Researcher: This target surface poses a mixed chemical problem. Its helices present a long greasy face of leucine, isoleucine, valine and phenylalanine, but acidic, basic and amide side chains are scattered around it. A binder has to bury the greasy part without stranding polar groups. The target is the large ribosomal subunit protein uL10 from Chloroflexota, a protein that anchors the ribosomal stalk.

Target sequence: MPNKRNIKQLEELTGLFKESEYLVSTEYKDISANTMVALRKQLNSVGAKYRIVKNNIAHLAANDANISDFSNYIKGTCALLITDLDPAQASKQLYKVIKDEELNINVLGAVLNGEIIESNKVEQLSKLPSKNELISKAIGQIGAPLTGFVYSLSSQINSLVNVLNNIADSKK

The binder is a small protein of three helices. The first lies along much of the site, and the other two add contacts beside it.

Starting binder sequence: SELERMMTVHYLRKYFREQIARIEKLLEKFPEEPAAVEMYEKLQILLDAAEKANDEEGFKKLMQAIKDFMN

Structure prediction before any mutation:
């Protein structure tokens, strides 16, 4: 059982499980290699990876990464959606491609920051407004200007960096 | 909604961590610069509030911390 390739795959997958903020488990059937390449490309465009896994290795990796409850969703012919960027956007893109291409992919469940998310909640995530809309809505509710918090904070930090680097560059 | 609140907090935590990392690099070059130190302290207050925003009450405190920052 423990050949060098399987040990390397386990170490790689364990690292992904520990470092990634969002993992979605899917079960797929009857998907051609060309279709899989196209699906991965569509998911890569929103910062998500789609990776076929060996169930035994994925169960061990989930244990090693202290998310053993995620193993309950790793079954059948399993592929994982993995992202650190935008869980809602990644979920939206996954469901969109499944629908548009009529793919035989079942979303079984997910983990976000170590918390288990049932498949119905993954679908609800796919329907959320954009990141910017959610932040604008929350900030608007406290009576602050709708545009500006994230933009203003980023601008202040950019200005500080530029000013201080320019001072350093101008001295002898 | 609860899911909207959870995701809003998730995005803000990540954003604050990214901005803190930028200020930490700046403080490596300019450790005594008052503007950089002040920004670091303000960002730490925001991140602490975001990390504690695990329910509706914590979310309200996060929103108040953002409101205080903007003033």
């Amino acid at each position: 059982m423990p050949n060098k390739r399987n040990i390397k795959q386990l170490e790689e997958l364990t690292g992904l499980f520990k470092e990634s903020e969002y993992l979605v488990s899917t079960e797929y059937k009857d998907i051609s290699a060309n279709t899989m390449v196209a699906l991965r490309k569509q998911l890569n465009s929103v910062g998500a990876k789609y990776r076929i896994v060996k169930n035994n290795i994925a169960h061990l990796a989930a244990n090693d990464a202290n998310i053993s409850d995620f193993s309950n969703y790793i079954k059948g012919t399993c592929a994982l959606l993995i992202t650190d960027l935008d869980p809602a956007q990644a979920s939206k893109q996954l469901y969109k491609v499944i629908k548009d291409e009529e793919l035989n992919i079942n979303v079984l469940g997910a983990v976000l920051n170590g918390e288990i998310i049932e498949s119905n909640k993954v679908e609800q995530l796919s329907k959320l407004p954009s990141k910017n809309e959610l932040i604008s809505k929350a900030i608007g509710q406290i009576g602050a200007p709708l545009t500006g918090f994230v933009y203003s904070l980023s601008s202040q930090i950019n200005s500080l960096v530029n000013v201080l680097n320019n001072i350093a560059d101008s001295k002898k | 909604s609860e899911l909207e609140r959870m995701m809003t907090v998730h995005y803000l935590r990540k954003y604050f961590r990214e901005q803190i990392a930028r200020i930490e690099k700046l403080l490596e070059k300019f450790p005594e610069e008052p503007a950089a130190v002040e920004m670091y302290e303000k960002l730490q207050i925001l991140l602490d509030a975001a990390e504690k925003a695990n329910d509706e009450e914590g979310f309200k405190k996060l929103m108040q911390a953002i409101k205080d920052f903007m003033n």

Modeller: One caution first: every structure and every outcome we discuss is computed, and nothing here has been measured. The starting design is the first template, and a variant replaces it only if it is predicted to do better.

Researcher: Start on helix 2 of the binder, where Leu46 only grazes target Phe149. Assume Leu46Ala is introduced. Is binding to the target predicted to drop?

Modeller: No, it's predicted to stay level, so the template stands. Ala46 makes no steady contact with the target. Leu46 was probably adding little, so shortening it costs little.

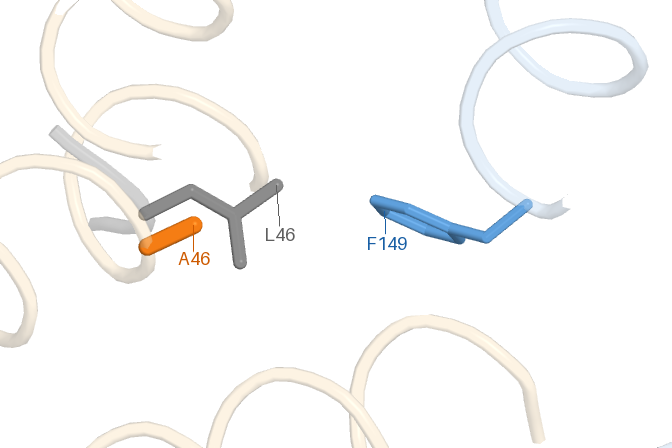
Close-up of Leu46Ala, with the old side chain in gray, the new one in orange and target Phe149 in blue. Each close-up shows one of several predicted models, with close polar atoms joined by dashes; the text goes by what most predictions agree on, which may be fewer bonds.

Researcher: Next, a combination: Phe30Ala + Ala36Pro + Ile66Phe + Phe69Trp. In the template, Phe30, in the loop after helix 1, packs against target Leu164 and Ala168. Ala36 on helix 2 just brushes Leu160. On helix 3, Ile66 touches Phe149, and Phe69 touches Phe149 and Leu153. How does the set change affinity for the target?

Modeller: It probably leaves it unchanged, and the template is kept. Ala30 and Phe66 make only glancing contacts, while Pro36 now rests on target Leu160 and Leu164. Trp69 keeps both of Phe69's partners. Contacts gained in one place may offset those lost in another, but the set can't say what each mutation does alone.

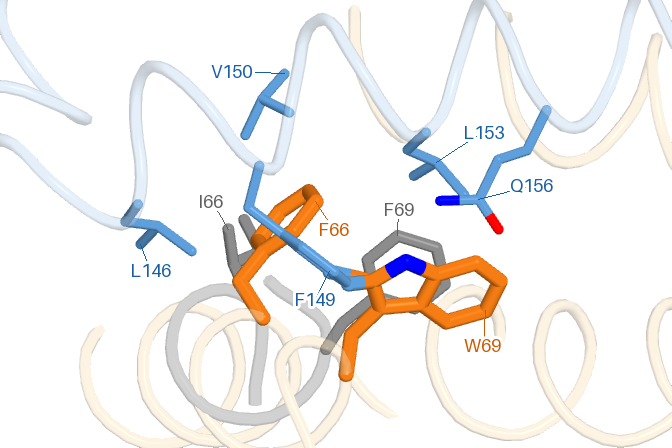
Close-up of Phe69Trp and Ile66Phe beside target Phe149, Leu153 and Gln156.

Researcher: Now four mutations on helix 1: Leu3Arg + Tyr15Ser + Phe16Pro + Ile23Phe. Leu3 packs on target Gln124, Leu125 and Leu128. Tyr15 packs on Val150 and Leu153 and hydrogen-bonds with Ser154 and the backbone of Val150. Phe16 sits on Phe149 and Leu153, and Ile23 on Ile157. Explain how this changes binding to the target.

Modeller: It is predicted to erode binding, so the template stays. The model can't place this variant dependably, so there are no new contacts to read. Proline inside a helix tends to disrupt it, which makes Phe16Pro a natural suspect, but the four mutations aren't separated here.

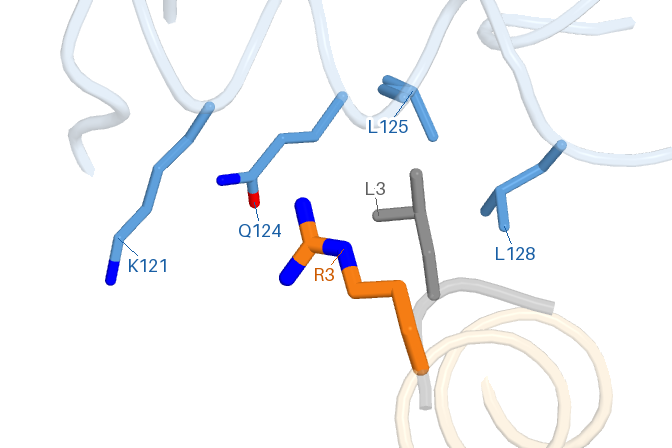
Close-up of Leu3Arg beside target Gln124, Leu125 and Leu128.

Researcher: Another set, Glu4Tyr + Tyr11His + Leu26Phe + Phe30Asp. Glu4 pairs with target Lys137 in a salt bridge and packs on Leu134. Tyr11 hydrogen-bonds with Asp86 and also packs on Lys131 and Leu134. Leu26 lies against Leu160, Val161 and Leu164, and Phe30 against Leu164 and Ala168. Tighter or looser binding?

Modeller: Looser, by prediction, and the template is unchanged. Again the model gives no trustworthy placement. One likely contributor is Phe30Asp, which puts a charge where an aromatic ring met greasy residues, though the set doesn't isolate it.

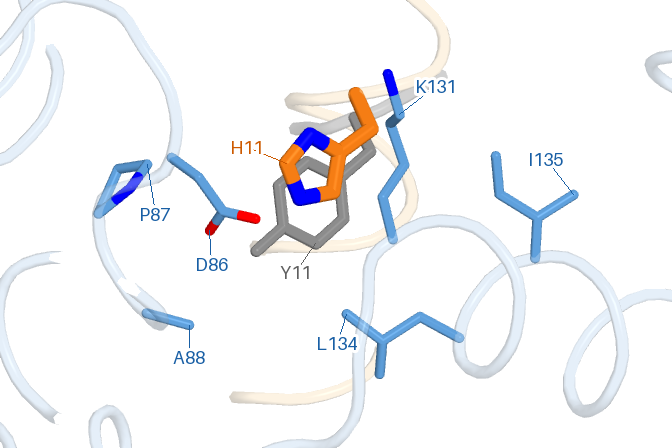
Close-up of Tyr11His beside target Asp86, Lys131 and Leu134.

Researcher: Glu33 is in the loop between helices 1 and 2, packed against target Leu164. Assume Glu33Phe is introduced on its own. Is binding to the target predicted to drop?

Modeller: No, predicted to stay level. The template carries on as it was. Phe33 rests on the same Leu164, and the binder's Met39 picks up target Leu153 and Leu160. The contacts don't explain why this extra greasy packing brings no predicted gain.

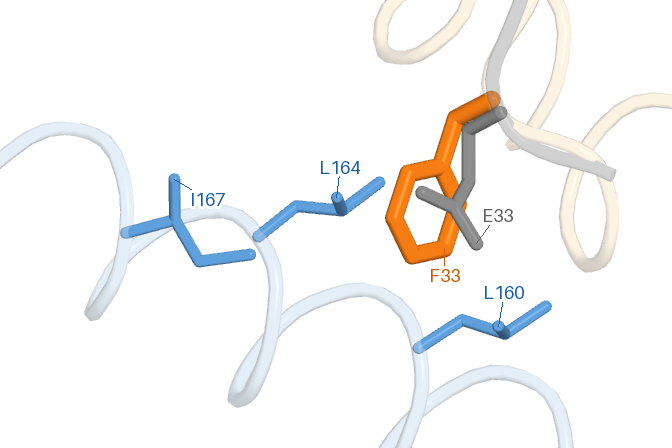
Close-up of Glu33Phe beside target Leu160, Leu164 and Ile167.

Researcher: At the end of helix 3, Met70 packs on target Ala144 and Phe149. How does Met70Leu change affinity for the target?

Modeller: It probably leaves it unchanged, and the template remains. Leu70 keeps Phe149 but no longer packs on Ala144. The two side chains are both nonpolar and similar in size, which may be why the swap hardly matters.

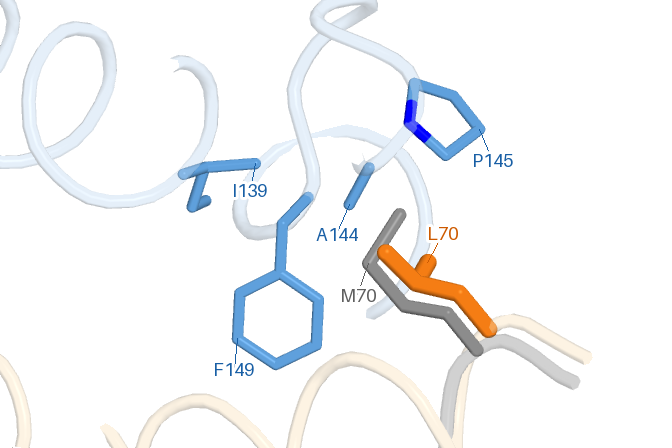
Close-up of Met70Leu beside target Ala144 and Phe149.

Researcher: Back to Glu4, near the start of helix 1, with its salt bridge to target Lys137 and its packing on Leu134. Explain how Glu4Trp alone changes binding to the target.

Modeller: It is predicted to leave binding as is, so the template holds. Trp4 gives up the salt bridge and packs on target Ala138 and Gln141 instead. Broad aromatic contact may make up for the lost charge pairing. Elsewhere, Met39 gains Leu153 while Leu3 loses Leu128.

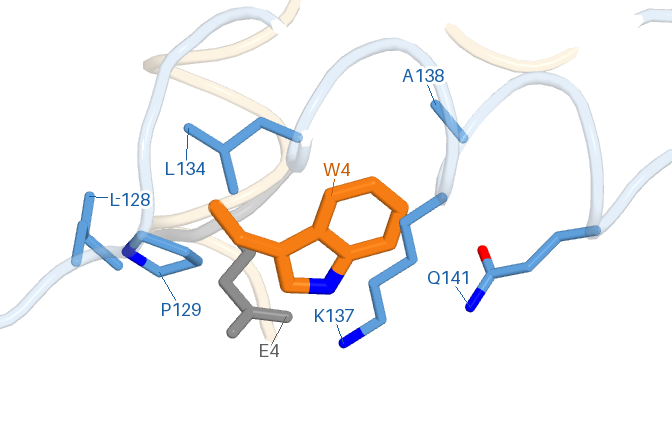
Close-up of Glu4Trp beside target Leu134, Lys137, Ala138 and Gln141.

Researcher: Then His10Leu + Tyr11Met + Leu12Phe + Glu33Asp. On helix 1, His10 packs on target Pro87 and Leu112 and hydrogen-bonds with Asn113. Tyr11 has its hydrogen bond to Asp86 and its packing on Lys131 and Leu134, and Leu12 touches Ile135. Glu33, in the loop, touches Leu164. Tighter or looser binding?

Modeller: Neither, really, according to the prediction. The template is still the one to beat. Leu10 packs on Leu112 and Asn113, Met11 keeps Lys131 and Leu134, Phe12 reaches Phe149, and Asp33 stays on Leu164. New greasy contact may balance the lost hydrogen bonds, but the mutations can't be judged singly.

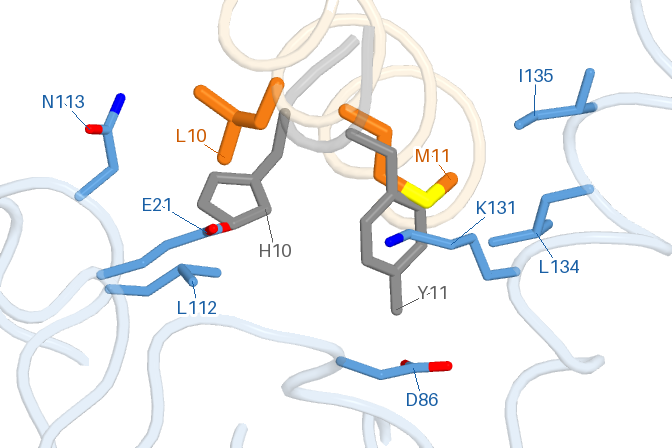
Close-up of Tyr11Met and His10Leu beside target Asp86, Leu112, Asn113 and Lys131.

Researcher: Thr8, also on helix 1, makes only light contact with target Leu134, Ile135 and Ala138. Assume Thr8Ile is introduced. Is binding to the target predicted to drop?

Modeller: No, it's predicted to stay level, and the template doesn't change. Ile8 packs firmly on target Leu134 and Ala138, as a larger nonpolar side chain can. But Leu3 loses Leu128 and Tyr11 loses Leu134, which may cancel the benefit.

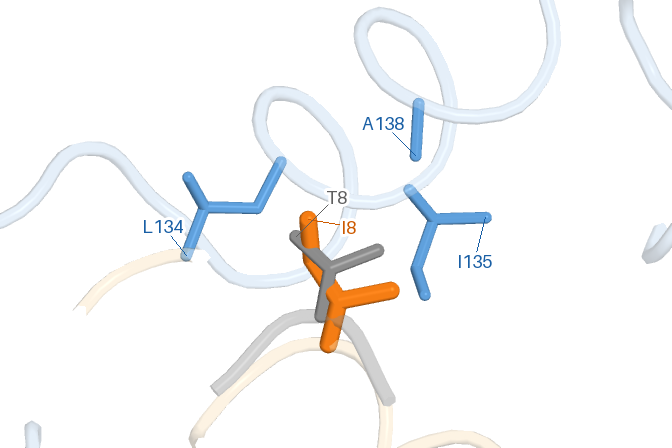
Close-up of Thr8Ile beside target Leu134, Ile135 and Ala138.

Researcher: On helix 2, Met39 packs on target Ile157. How does Met39Arg change affinity for the target?

Modeller: It probably raises it, and by a large margin. This variant becomes the new template. Arg39 still packs on Ile157, and it adds hydrogen bonds to target Gln156 and to the backbone of Ser152. The likely reason is that a long, polar side chain can satisfy polar groups here without giving up the greasy contact. Nearby, Tyr15 loses its hydrogen bonds to the target backbone but now packs on Phe149.

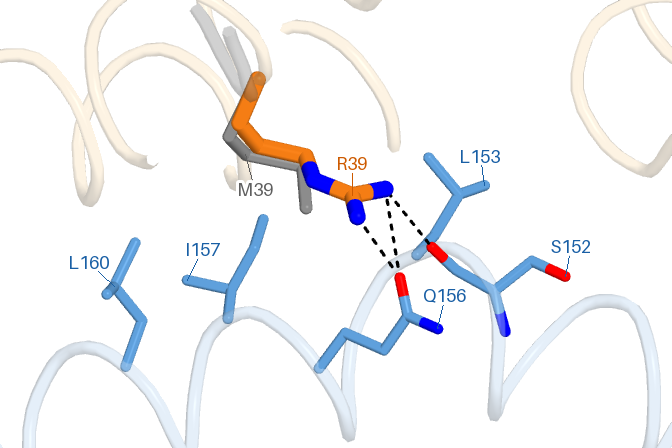
Close-up of Met39Arg beside target Ser152, Gln156 and Ile157.

Researcher: With Arg39 in place, take Ile23 on helix 1, which packs on target Ile157. Explain how Ile23Met changes binding to the target.

Modeller: It leaves binding as is, by prediction, so the Arg39 template continues. Met23 packs on the same Ile157. One nonpolar side chain stands in for another, so little is expected to change.

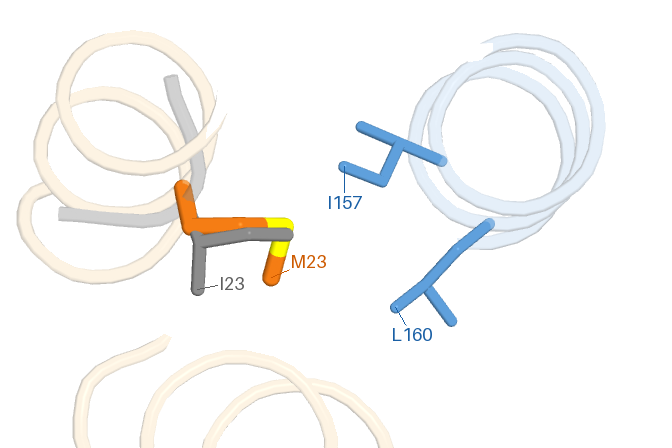
Close-up of Ile23Met beside target Ile157 and Leu160.

Researcher: Now Met6Arg + Lys14Gln + Tyr15Met + Gln19Lys, all on helix 1. Met6 barely meets target Leu112. Lys14 has a salt bridge with Glu21 and a hydrogen bond to the backbone of Asp84. Tyr15 packs on Phe149 and Leu153, and Gln19 on Ser154 and Ile157. Tighter or looser binding?

Modeller: Tighter, the model predicts, and the set is carried forward as the new template. Arg6 forms a salt bridge with target Glu115. Gln14 gives up the one with Glu21 but hydrogen-bonds to the backbone of Asp84 and Leu85. Met15 keeps Tyr15's partners, and Lys19 packs on Leu153 and Ile157. The new opposite-charge pair at Glu115 probably helps, though the gain belongs to the set as a whole.

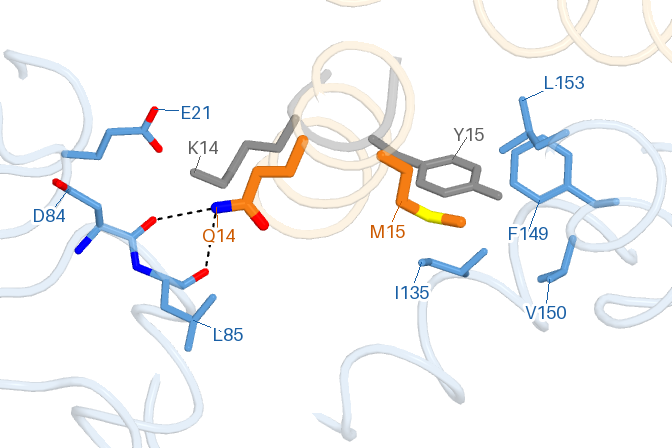
Close-up of Tyr15Met and Lys14Gln beside target Glu21, Asp84, Leu85, Phe149 and Leu153.

Researcher: Leu26, near the end of helix 1, packs on target Leu160 and Leu164. Assume Leu26Phe is introduced, this time alone. Is binding to the target predicted to drop?

Modeller: No, predicted to stay level, with the template retained. Phe26 keeps both leucines. Around it, Phe30 gains Ile167, and Glu33 trades Leu164 for Val163. Both side chains are nonpolar, which probably explains why either is tolerated.

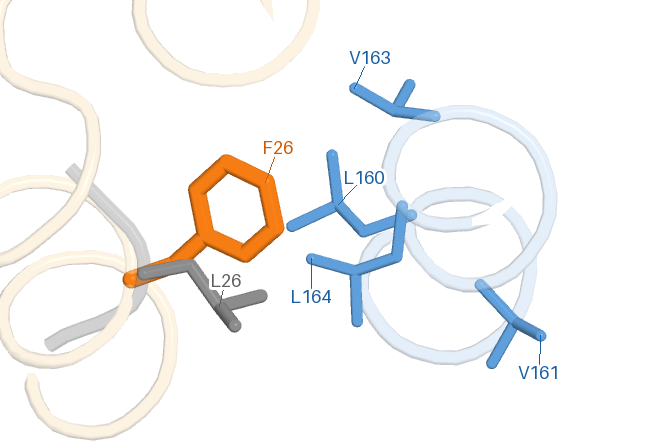
Close-up of Leu26Phe beside target Leu160, Val163 and Leu164.

Researcher: His10 has shifted in the current template. It now hydrogen-bonds with target Glu21 and packs on Glu21 and Pro87. How does His10Ile change affinity for the target?

Modeller: It probably raises it, so this variant becomes the template. Ile10 loses the hydrogen bond to Glu21 and packs on target Leu112. A nonpolar side chain probably suits that leucine better than histidine does.

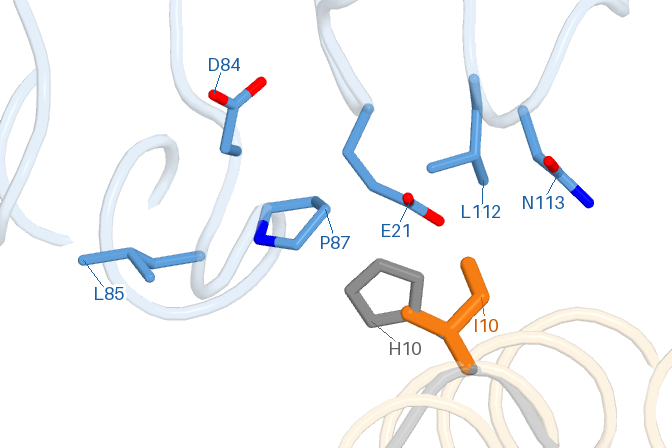
Close-up of His10Ile beside target Glu21, Pro87 and Leu112.

Researcher: From that template, consider Tyr11Glu + Leu12Asn + Phe30Leu + Phe69Trp. Tyr11 hydrogen-bonds with target Asp86 and packs on Lys131 and Ile135. Leu12 packs on Phe149, Phe30 on Leu164, and Phe69 on Ser152, Leu153 and Gln156. Explain how the set changes binding to the target.

Modeller: It is predicted to erode binding badly, and the template stays. The model finds no reliable placement for the variant. Leu12Asn puts a polar group against Phe149, and Tyr11Glu brings a negative charge near Asp86. Either could contribute, but the blame can't be divided.

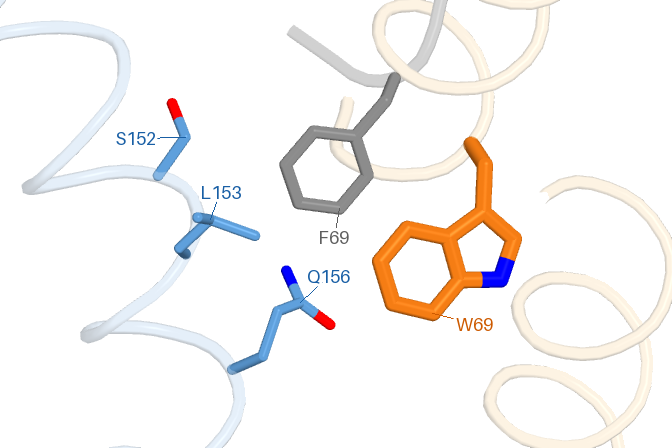
Close-up of Phe69Trp, with the variant laid onto the earlier design's pose, beside target Ser152, Leu153 and Gln156.

Researcher: Which design stands at the end, and what does it look like?

Modeller: The template with Ile10 is the best overall, and its predicted binding is far better than the starting design's. It differs from the start by Met6Arg + His10Ile + Lys14Gln + Tyr15Met + Gln19Lys + Met39Arg.

Final binder sequence: SELERRMTVIYLRQMFREKIARIEKLLEKFPEEPAAVERYEKLQILLDAAEKANDEEGFKKLMQAIKDFMN

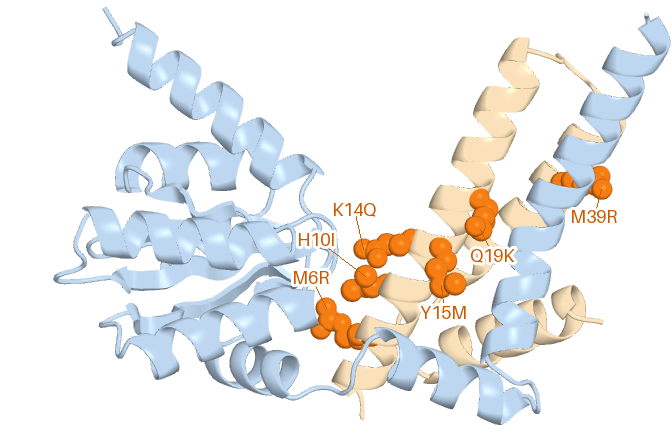
The whole final complex, with the target in pale blue, the binder in pale orange and the side chains that differ from the start as orange spheres.

Researcher: So what does this target want from a binder?

Modeller: The predictions favor a greasy helix 1 with polar side chains at chosen points. Leu3, Met7, Ile10, Leu12, Met15, Phe16, Ile23 and Leu26 cover the target's nonpolar surface. Position 10 favors isoleucine over histidine, while positions 23 and 26 accept another nonpolar side chain. Phe69 and Met70 on helix 3 extend the packing around Phe149, and leucine also serves at 70.

The clearest polar lesson is Arg39, which in the final model bonds to target Gln156 and Ser159. Arg6 facing Glu115 and Gln14 facing the backbone of Asp84 and Leu85 also look favorable, but they arrived in a set. Glu4's salt bridge with Lys137 seems replaceable, since tryptophan does as well there.

What to avoid is less certain, because every predicted loss comes from a combination. The sensible cautions are proline in the middle of helix 1, and charged or polar side chains where Leu3, Leu12 or Phe30 meet greasy residues. Tyr11, which touches both Asp86 and Lys131, is best left alone: methionine is tolerated within one set, but the sets with histidine or glutamate there do worse.